# A nanobody against prophage damage-inducible protein

## The starting interface

The starting design is a nanobody that sets all three CDR loops against a prophage damage-inducible protein, or possibly one domain of it.

Target: MKVELTIDRTKKLPDGAVPALEKELLKRLNNQYENCSLIIRRAGSDGLSVFGGDKDDKKQIEKDPSGNLGKR

Starting design: QVQLVETGGGLVQAGGSLRLSCVASGGSSIILEMGWFRQAPGKERDFVAGINTLVGFTYYQDSVKGRFTISRDNAKNTVYLQMNSLKPEDTAVYYCKARAISLRPRPTLYDVWGRGTLVTVSS

Predicted starting complex, target first:
Amino acid sequence: MKVELTIDRTKKLPDGAVPALEKELLKRLNNQYENCSLIIRRAGSDGLSVFGGDKDDKKQIEKDPSGNLGKR
Amino acid sequence: QVQLVETGGGLVQAGGSLRLSCVASGGSSIILEMGWFRQAPGKERDFVAGINTLVGFTYYQDSVKGRFTISRDNAKNTVYLQMNSLKPEDTAVYYCKARAISLRPRPTLYDVWGRGTLVTVSS
């Protein structure tokens, strides 16, 4: 199973935040899934995609500047 | 799915302080972020402050920087909003929001909202 987490490119993150998040999130995923890999990328929106298993577990975070923590 | 409960709202005079709490419970989700939004009567819900609950970095709307502080207690799945130097324009219903990953049957990203807690700042 491969998991991709995307973080909106407009969200400001301190240096080292992405590697730290990747390490913690992968640890939590590996408690639940065998042979799980994780990639975190900056992209046009926040999102989650799952590959190498069942199709279409991906859900798009609703974009709303007043109601969305992961987007401006 | 995770459930969020806000507490700590109330009536306070301008210049005063309040501390809001948001407790996350239920589900086997990984909580990525938690934060606070507010909605004044007749206005849209606006972002106030947020925190990444895995690594701890924080974000603030410009109008609250220096007055409000968001913090976390991961052992209790709780996020706090310390509100100092309150102004009448801070009057609103304050909502907690979380962004989380549901782990079963497959990883799924979702958002959840609390019921809100009213903050009234009198002049």
């Amino acid at each position: 199973m491969k998991v991709e987490l995307t973080i909106d490119r407009t969200k400001k993150l301190p240096d080292g935040a992405v590697p730290a998040l990747e390490k913690e999130l992968l640890k939590r995923l590996n408690n639940q899934y065998e042979n799980c890999s994780l990639i975190i990328r900056r992209a046009g929106s926040d999102g989650l995609s799952v590959f190498g298993g069942d199709k279409d577990d991906k859900k798009q975070i609703e974009k709303d500047p007043s109601g969305n923590l992961g987007k401006r | 799915q995770v459930q969020l409960v806000e507490t700590g709202g109330g009536l306070v005079q301008a210049g005063g302080s309040l501390r809001l709490s948001c407790v996350a419970s239920g589900g086997s989700s990984i909580i990525l972020e938690m934060g606070w939004f507010r909605q004044a009567p007749g206005k849209e819900r606006d972002f106030v402050a947020g925190i990444n609950t895995l690594v701890g970095f924080t974000y603030y709307q410009d109008s609250v920087k220096g007055r409000f502080t968001i913090s976390r207690d991961n052992a209790k799945n709780t996020v706090y909003l310390q509100m100092n130097s309150l102004k009448p324009e801070d009057t609103a219903v304050y909502y907690c929001k979380a962004r989380a990953i549901s782990l079963r049957p497959r990883p799924t990203l979702y958002d959840v909202w609390g019921r809100g807690t009213l903050v009234t700042v009198s002049s």

Structures and binding effects alike are computed from modelled interfaces, not measured. Numbering is sequential along each chain, without an antibody scheme, and residues belong to the binder unless assigned to the target.

CDR1 and CDR2 lie along the target's helical face, from Ala17 to Leu29. CDR3 reaches target strand residues Met1, Leu48 and Val50, while Glu33 and Arg99 form salt bridges with target Lys11 and Asp46. Each mutant is made from the best design so far, called the reference, and compared with it.

## CDR1 and CDR3 across helix and strands

One mutant combines p.Leu32Phe and p.Leu109Lys. Leu32 rests on target Leu25, and Leu109 on target Gly47, Leu48 and Ile61. Predicted affinity falls. Phe32 meets target Leu5 instead, and Lys109 loses target Ile61. A charge on this nonpolar patch may be costly, though either change could be responsible.

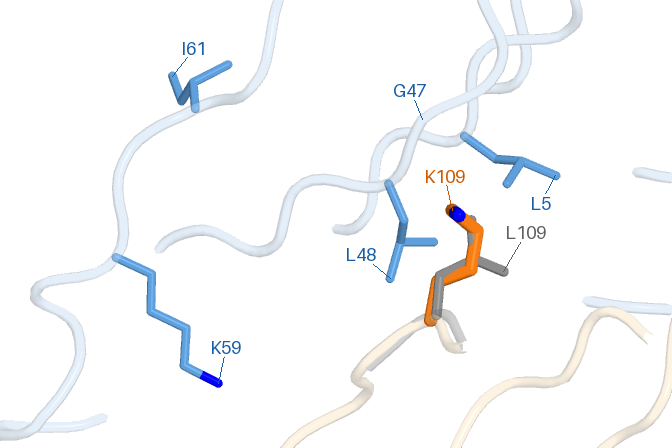
The p.Leu109Lys site with target Gly47, Leu48 and Ile61, showing the old side chain in gray, the new in orange and target residues in blue. Only one of the repeated predictions is pictured each time, with dashes for its possible hydrogen bonds; only those that persist from model to model count as bonds in the text.

The change p.Ile30Gly removes a side chain lying against target Leu25, Arg28 and Leu29. This mutant comes out behind in the prediction. Gly30 only grazes target Arg28 and the binder shifts, gaining CDR3 contacts that apparently cannot replace the lost cover on the helix.

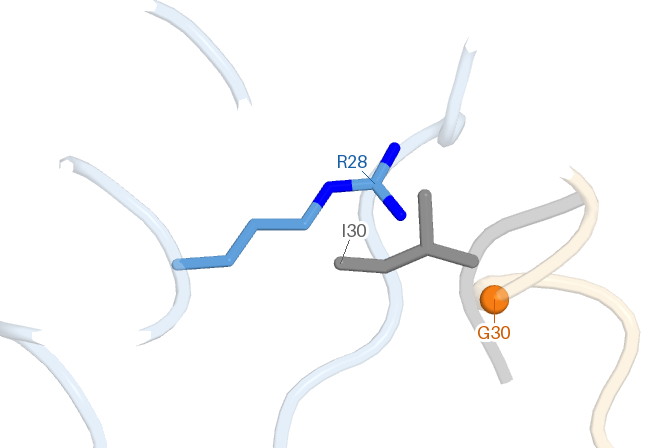
The p.Ile30Gly site with target Arg28, the old binder overlaid on the new pose.

Alone, p.Leu109Phe puts a ring where leucine meets target Gly47, Leu48 and Ile61. Predicted affinity falls steeply, and no reliable binding pose emerges. Phenylalanine is hydrophobic too, so the site probably selects for shape.

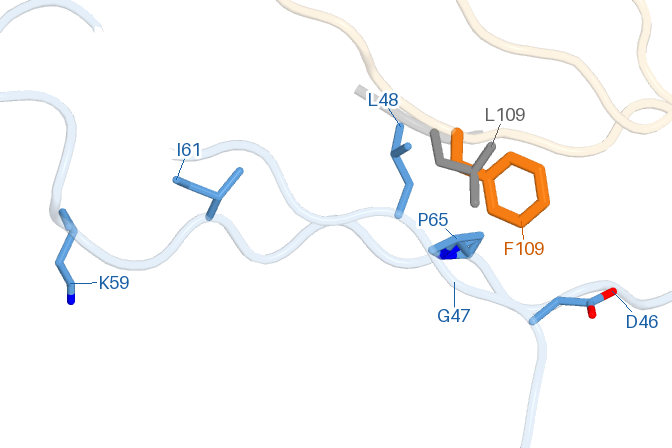
The p.Leu109Phe site with target Gly47, Leu48 and Ile61.

Ile101 spans target Leu25 and Leu48, and p.Ile101His makes it a polar ring. The mutant comes out far behind in the prediction. Its placement is uncertain, but histidine seems a poor match for a gap between leucines.

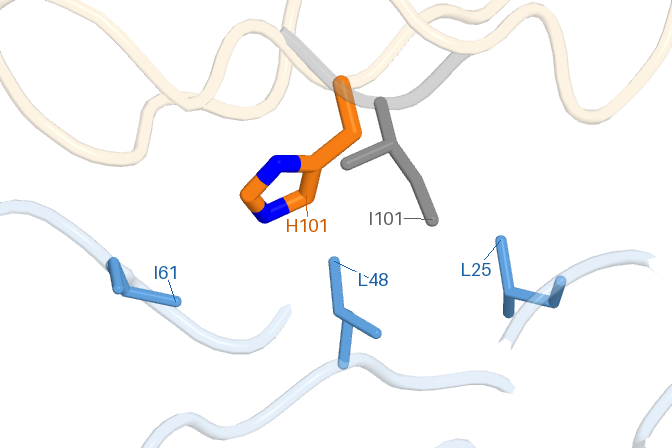
The p.Ile101His site with target Leu25, Leu48 and Ile61.

With p.Gly35Ile, bulk is added at a position that just brushes target Leu69. Predicted affinity is about level, and the reference stays. Ile35 finds no lasting partner, and the pose shifts, shedding some contacts at little apparent cost.

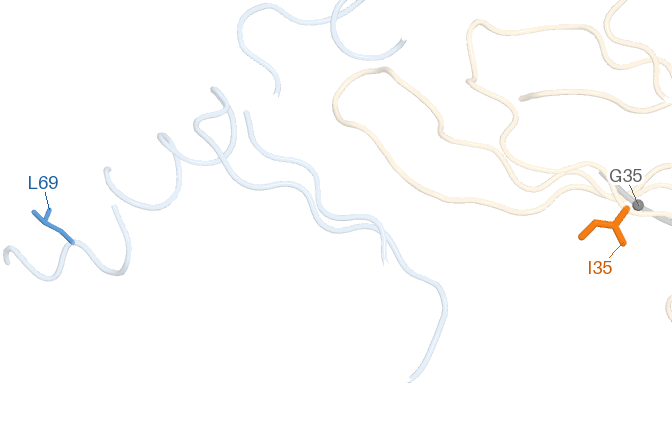
The p.Gly35Ile site with target Leu69.

The change p.Ile101Thr shortens the residue between target Leu25 and Leu48. Here predicted affinity falls. Thr101 hardly reaches target Leu48, and Arg99 and Leu109 lose target Ile61. Together with the histidine result, this suggests a need for a full-sized aliphatic side chain.

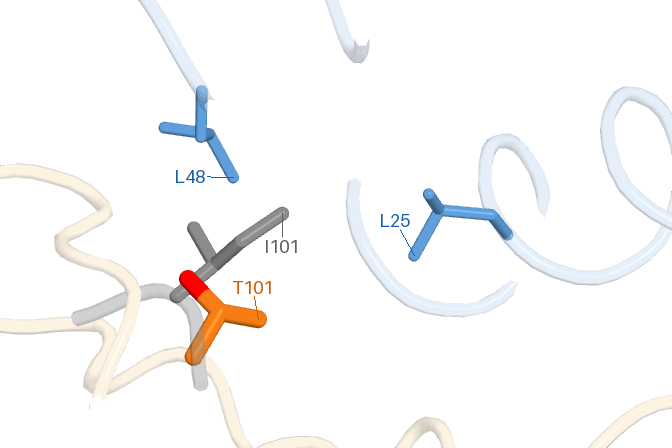
The p.Ile101Thr site with target Leu25 and Leu48.

## The CDR3 tip and the rim of CDR2

Pro105 only skims target Tyr33, and p.Pro105Leu replaces it. The mutant comes out ahead in the prediction and becomes the reference. Leu105 makes only faint contact with target Met1 and Tyr33. However, Leu103 now leans on that tyrosine, and the backbone hydrogen bond to it passes from Leu103 to Arg104. Releasing proline's constraint may let the loop settle better.

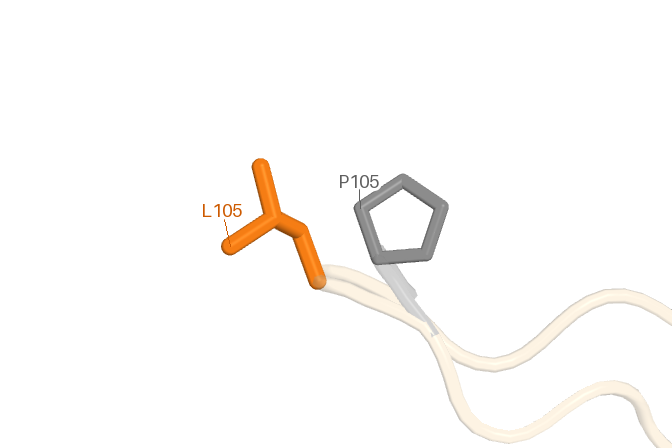
The p.Pro105Leu site, with no target residue near enough to draw.

Next, p.Leu32Val and p.Val55Ser trim residues that touch target Leu25 and target Ala20 and Leu21, respectively. Predicted affinity falls sharply, with no dependable pose. Both remove nonpolar surface facing the helix, and their shares cannot be separated.

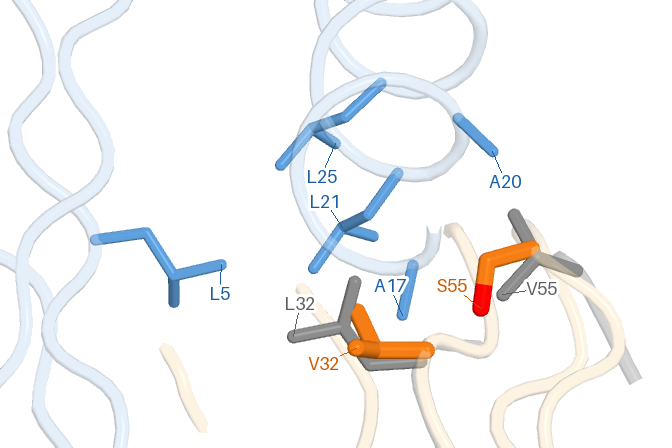
The p.Leu32Val and p.Val55Ser sites with target Ala20, Leu21 and Leu25.

The pair p.Ile30Tyr and p.Pro107Ala alters the contact with target Leu25, Arg28 and Leu29 and that with target Met1, Tyr33 and Val50. It comes out far behind in the prediction and cannot be placed with confidence. Tyrosine may crowd the helix, or alanine may leave the strands underfilled.

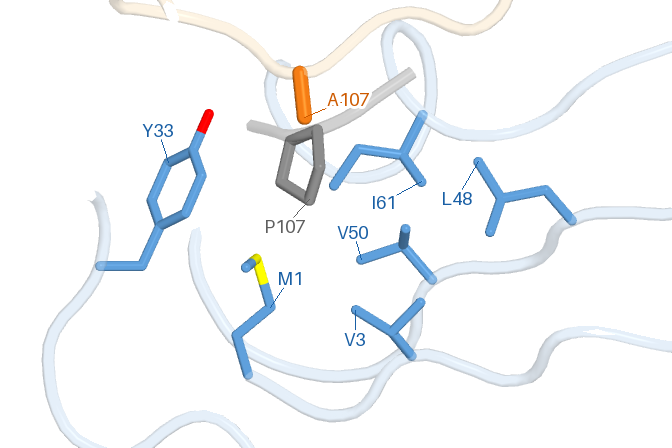
The p.Pro107Ala site with target Met1, Tyr33 and Val50.

Another mutant carries p.Arg106Leu and p.Leu109Arg. Arg106 lies against target Val50 and Asp57 and hydrogen-bonds to the target's Gly52 backbone, while Leu109 covers target Gly47, Leu48 and Ile61. A large fall in predicted affinity follows, and the pose is unresolved. Leucine cannot supply that side-chain hydrogen bond, and arginine brings charge to a nonpolar patch, so either could matter.

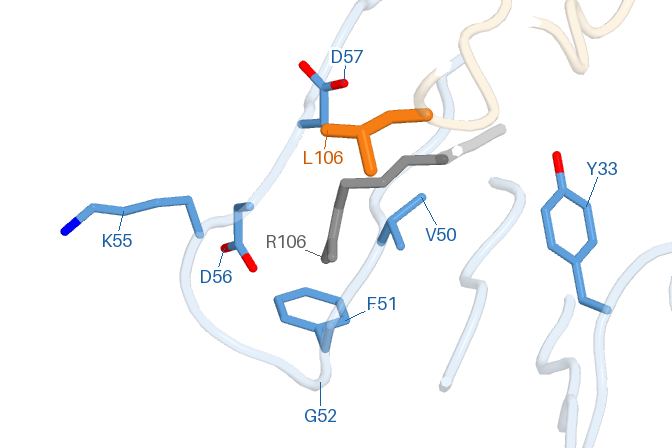
The p.Arg106Leu site with target Val50, Gly52 and Asp57, the mutant overlaid on the earlier pose.

In p.Leu54Ile with p.Pro107Lys, the old leucine touches target Leu21, Glu24, Leu25 and Arg28, and the proline target Met1, Tyr33 and Val50. The prediction puts this mutant far behind, without a trustworthy pose. Lysine is the more drastic change, but isoleucine's different branching could also fit badly.

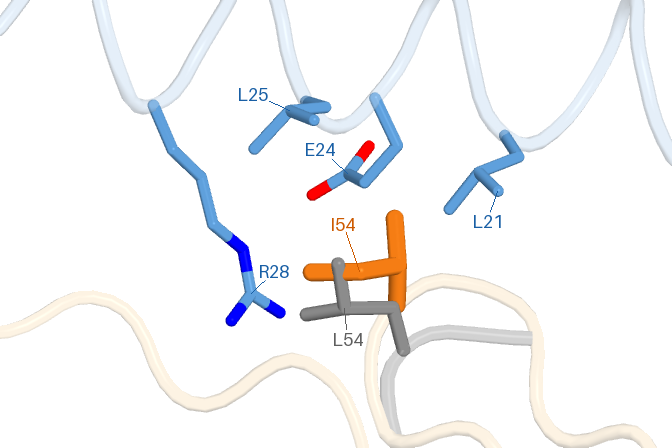
The p.Leu54Ile site with target Leu21, Glu24, Leu25 and Arg28.

The changes p.Leu105Phe and p.Asp111Asn affect a residue that grazes target Met1 and Tyr33 and one now lacking a steady partner. Predicted affinity holds roughly constant, so neither is kept. Phe105 remains peripheral, and Asn111 hydrogen-bonds to target Asp64 in a shifted pose, with no evident net benefit.

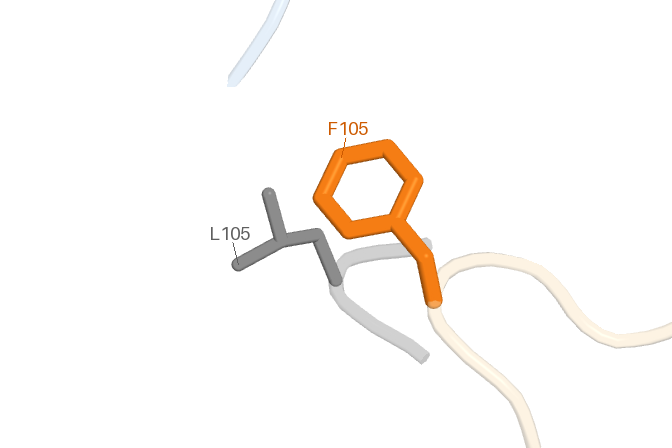
The p.Leu105Phe site, with no target residue near enough to draw.

## Around target Lys11 and Asp46

Asn52 makes only glancing contact with target Leu21, and p.Asn52Tyr enlarges it. Predicted affinity rises, and this becomes the reference. Tyr52 nestles against target Ile7, Lys11, Leu13 and Leu21 and hydrogen-bonds to that lysine. A ring with a polar tip seems well suited to this mixed surface, even though Leu32 loses target Leu25 and Ile101 loses target Leu48.

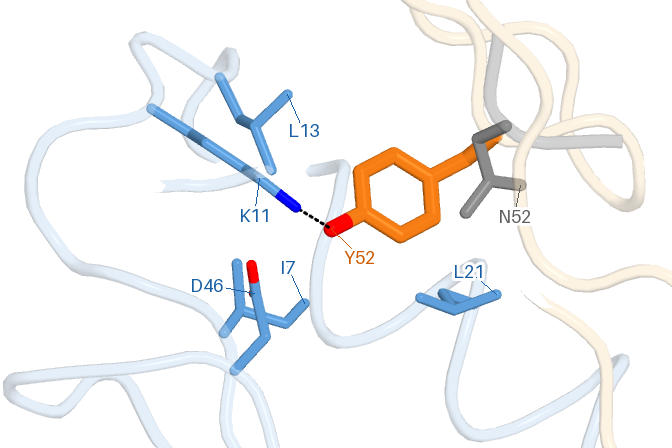
The p.Asn52Tyr site with target Ile7, Lys11, Leu13 and Leu21.

The following mutant joins p.Thr53Val, at a position with no steady contact, to p.Arg99Lys. Arg99 forms a salt bridge with target Asp46, touches target Asn68 and Leu69, and hydrogen-bonds to the target's Gly67 backbone, but sits near the like charge of target Lys11. The pair comes out ahead in the prediction, and both changes enter the reference.

Val53 still has no partner, while Lys99 keeps only its contact and salt bridge with target Asp46. Elsewhere, Asp62 pairs with target Lys12, Ile101 regains target Leu48, and Leu109 reaches target Leu5. Reduced repulsion may help, but neither change is tested alone.

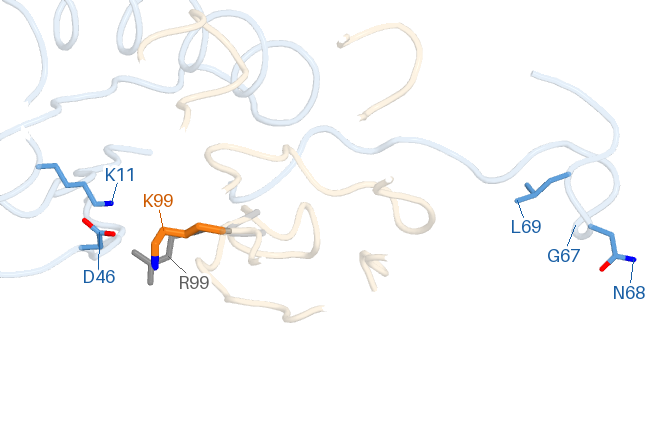
The p.Arg99Lys site with target Lys11, Asp46, Gly67, Asn68 and Leu69.

Together, p.Tyr52Lys and p.Val55Ser replace the ring against target Ile7, Lys11, Leu13 and Leu21 and the valine against target Ala20, Leu21 and Glu24. Predicted affinity falls a long way, leaving no credible pose. Lys52 would put a like charge near target Lys11, though Ser55, present in an earlier large loss, is also suspect.

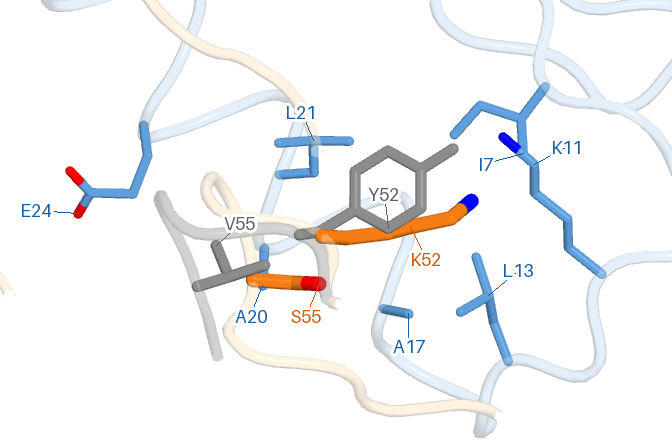
The p.Tyr52Lys and p.Val55Ser sites with target Lys11, Leu13, Ala20 and Leu21, the mutant overlaid on the earlier pose.

With p.Leu54Pro and p.Lys99Gln, the residues changed are a leucine on target Leu21, Leu25 and Arg28 and the lysine paired with target Asp46. This mutant comes out behind in the prediction. Pro54 retains only target Leu21, and Gln99 offers a hydrogen bond in place of the salt bridge. Both losses plausibly contribute.

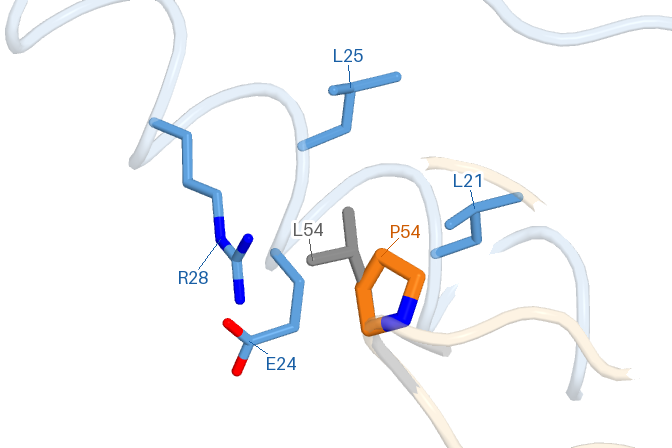
The p.Leu54Pro site with target Leu21, Glu24, Leu25 and Arg28.

## The backbone beside target Tyr33

The change p.Arg104Lys alters a residue linked to target Tyr33 by a backbone hydrogen bond. Predicted affinity is essentially unchanged, and the reference stands. Lys104 keeps the bond, which probably explains the tolerance, and Arg106 adds one to the target's Val50 backbone.

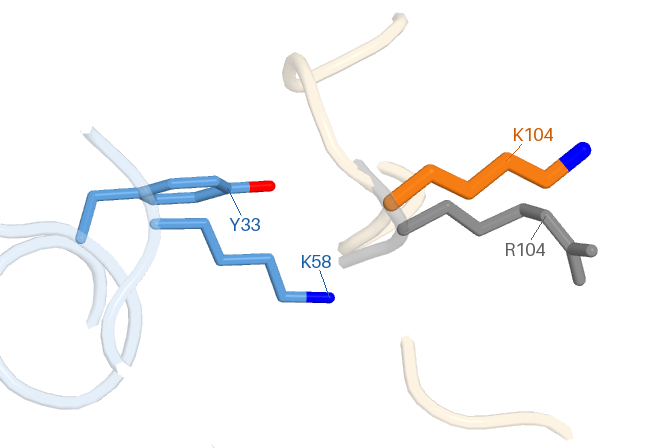
The p.Arg104Lys site with target Tyr33 and Lys58.

## The interface as a whole

The best design carries p.Asn52Tyr, p.Thr53Val, p.Arg99Lys and p.Pro105Leu. It comes out far ahead of the start in the prediction, with a confidently modelled interface.

Final design: QVQLVETGGGLVQAGGSLRLSCVASGGSSIILEMGWFRQAPGKERDFVAGIYVLVGFTYYQDSVKGRFTISRDNAKNTVYLQMNSLKPEDTAVYYCKAKAISLRLRPTLYDVWGRGTLVTVSS

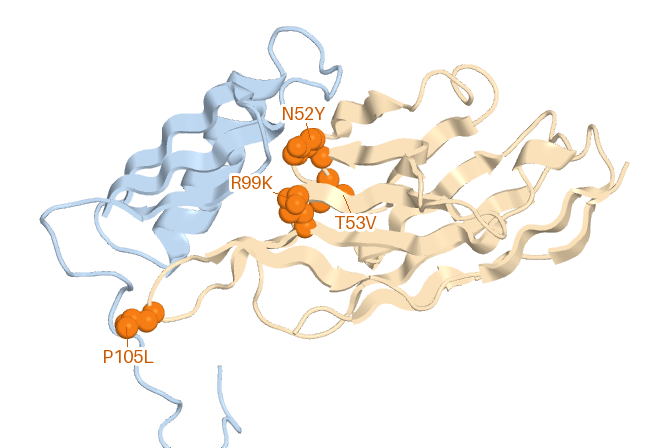
The final complex, with the target pale blue, the binder pale orange and side chains that differ from the start as orange spheres.

The predictions favor aliphatic cover on the target's helix and strands. Single changes support Ile30 on target Leu25 and Arg28, Ile101 between target Leu25 and Leu48, and Leu109 over target Gly47 and Leu48. Paired changes argue less directly for keeping Leu32, Leu54, Val55 and Pro107. Smaller, polar, charged or aromatic replacements in this core are best avoided.

Around the core, the predictions favor tyrosine at 52 beside target Lys11, and leucine over proline at 105, where bulk itself seems unimportant. More tentatively, they favor lysine at 99, alongside Val53, to pair with target Asp46, and arginine at 106 near target Asp57. Position 104 accepts either arginine or lysine, with its backbone bonded to target Tyr33.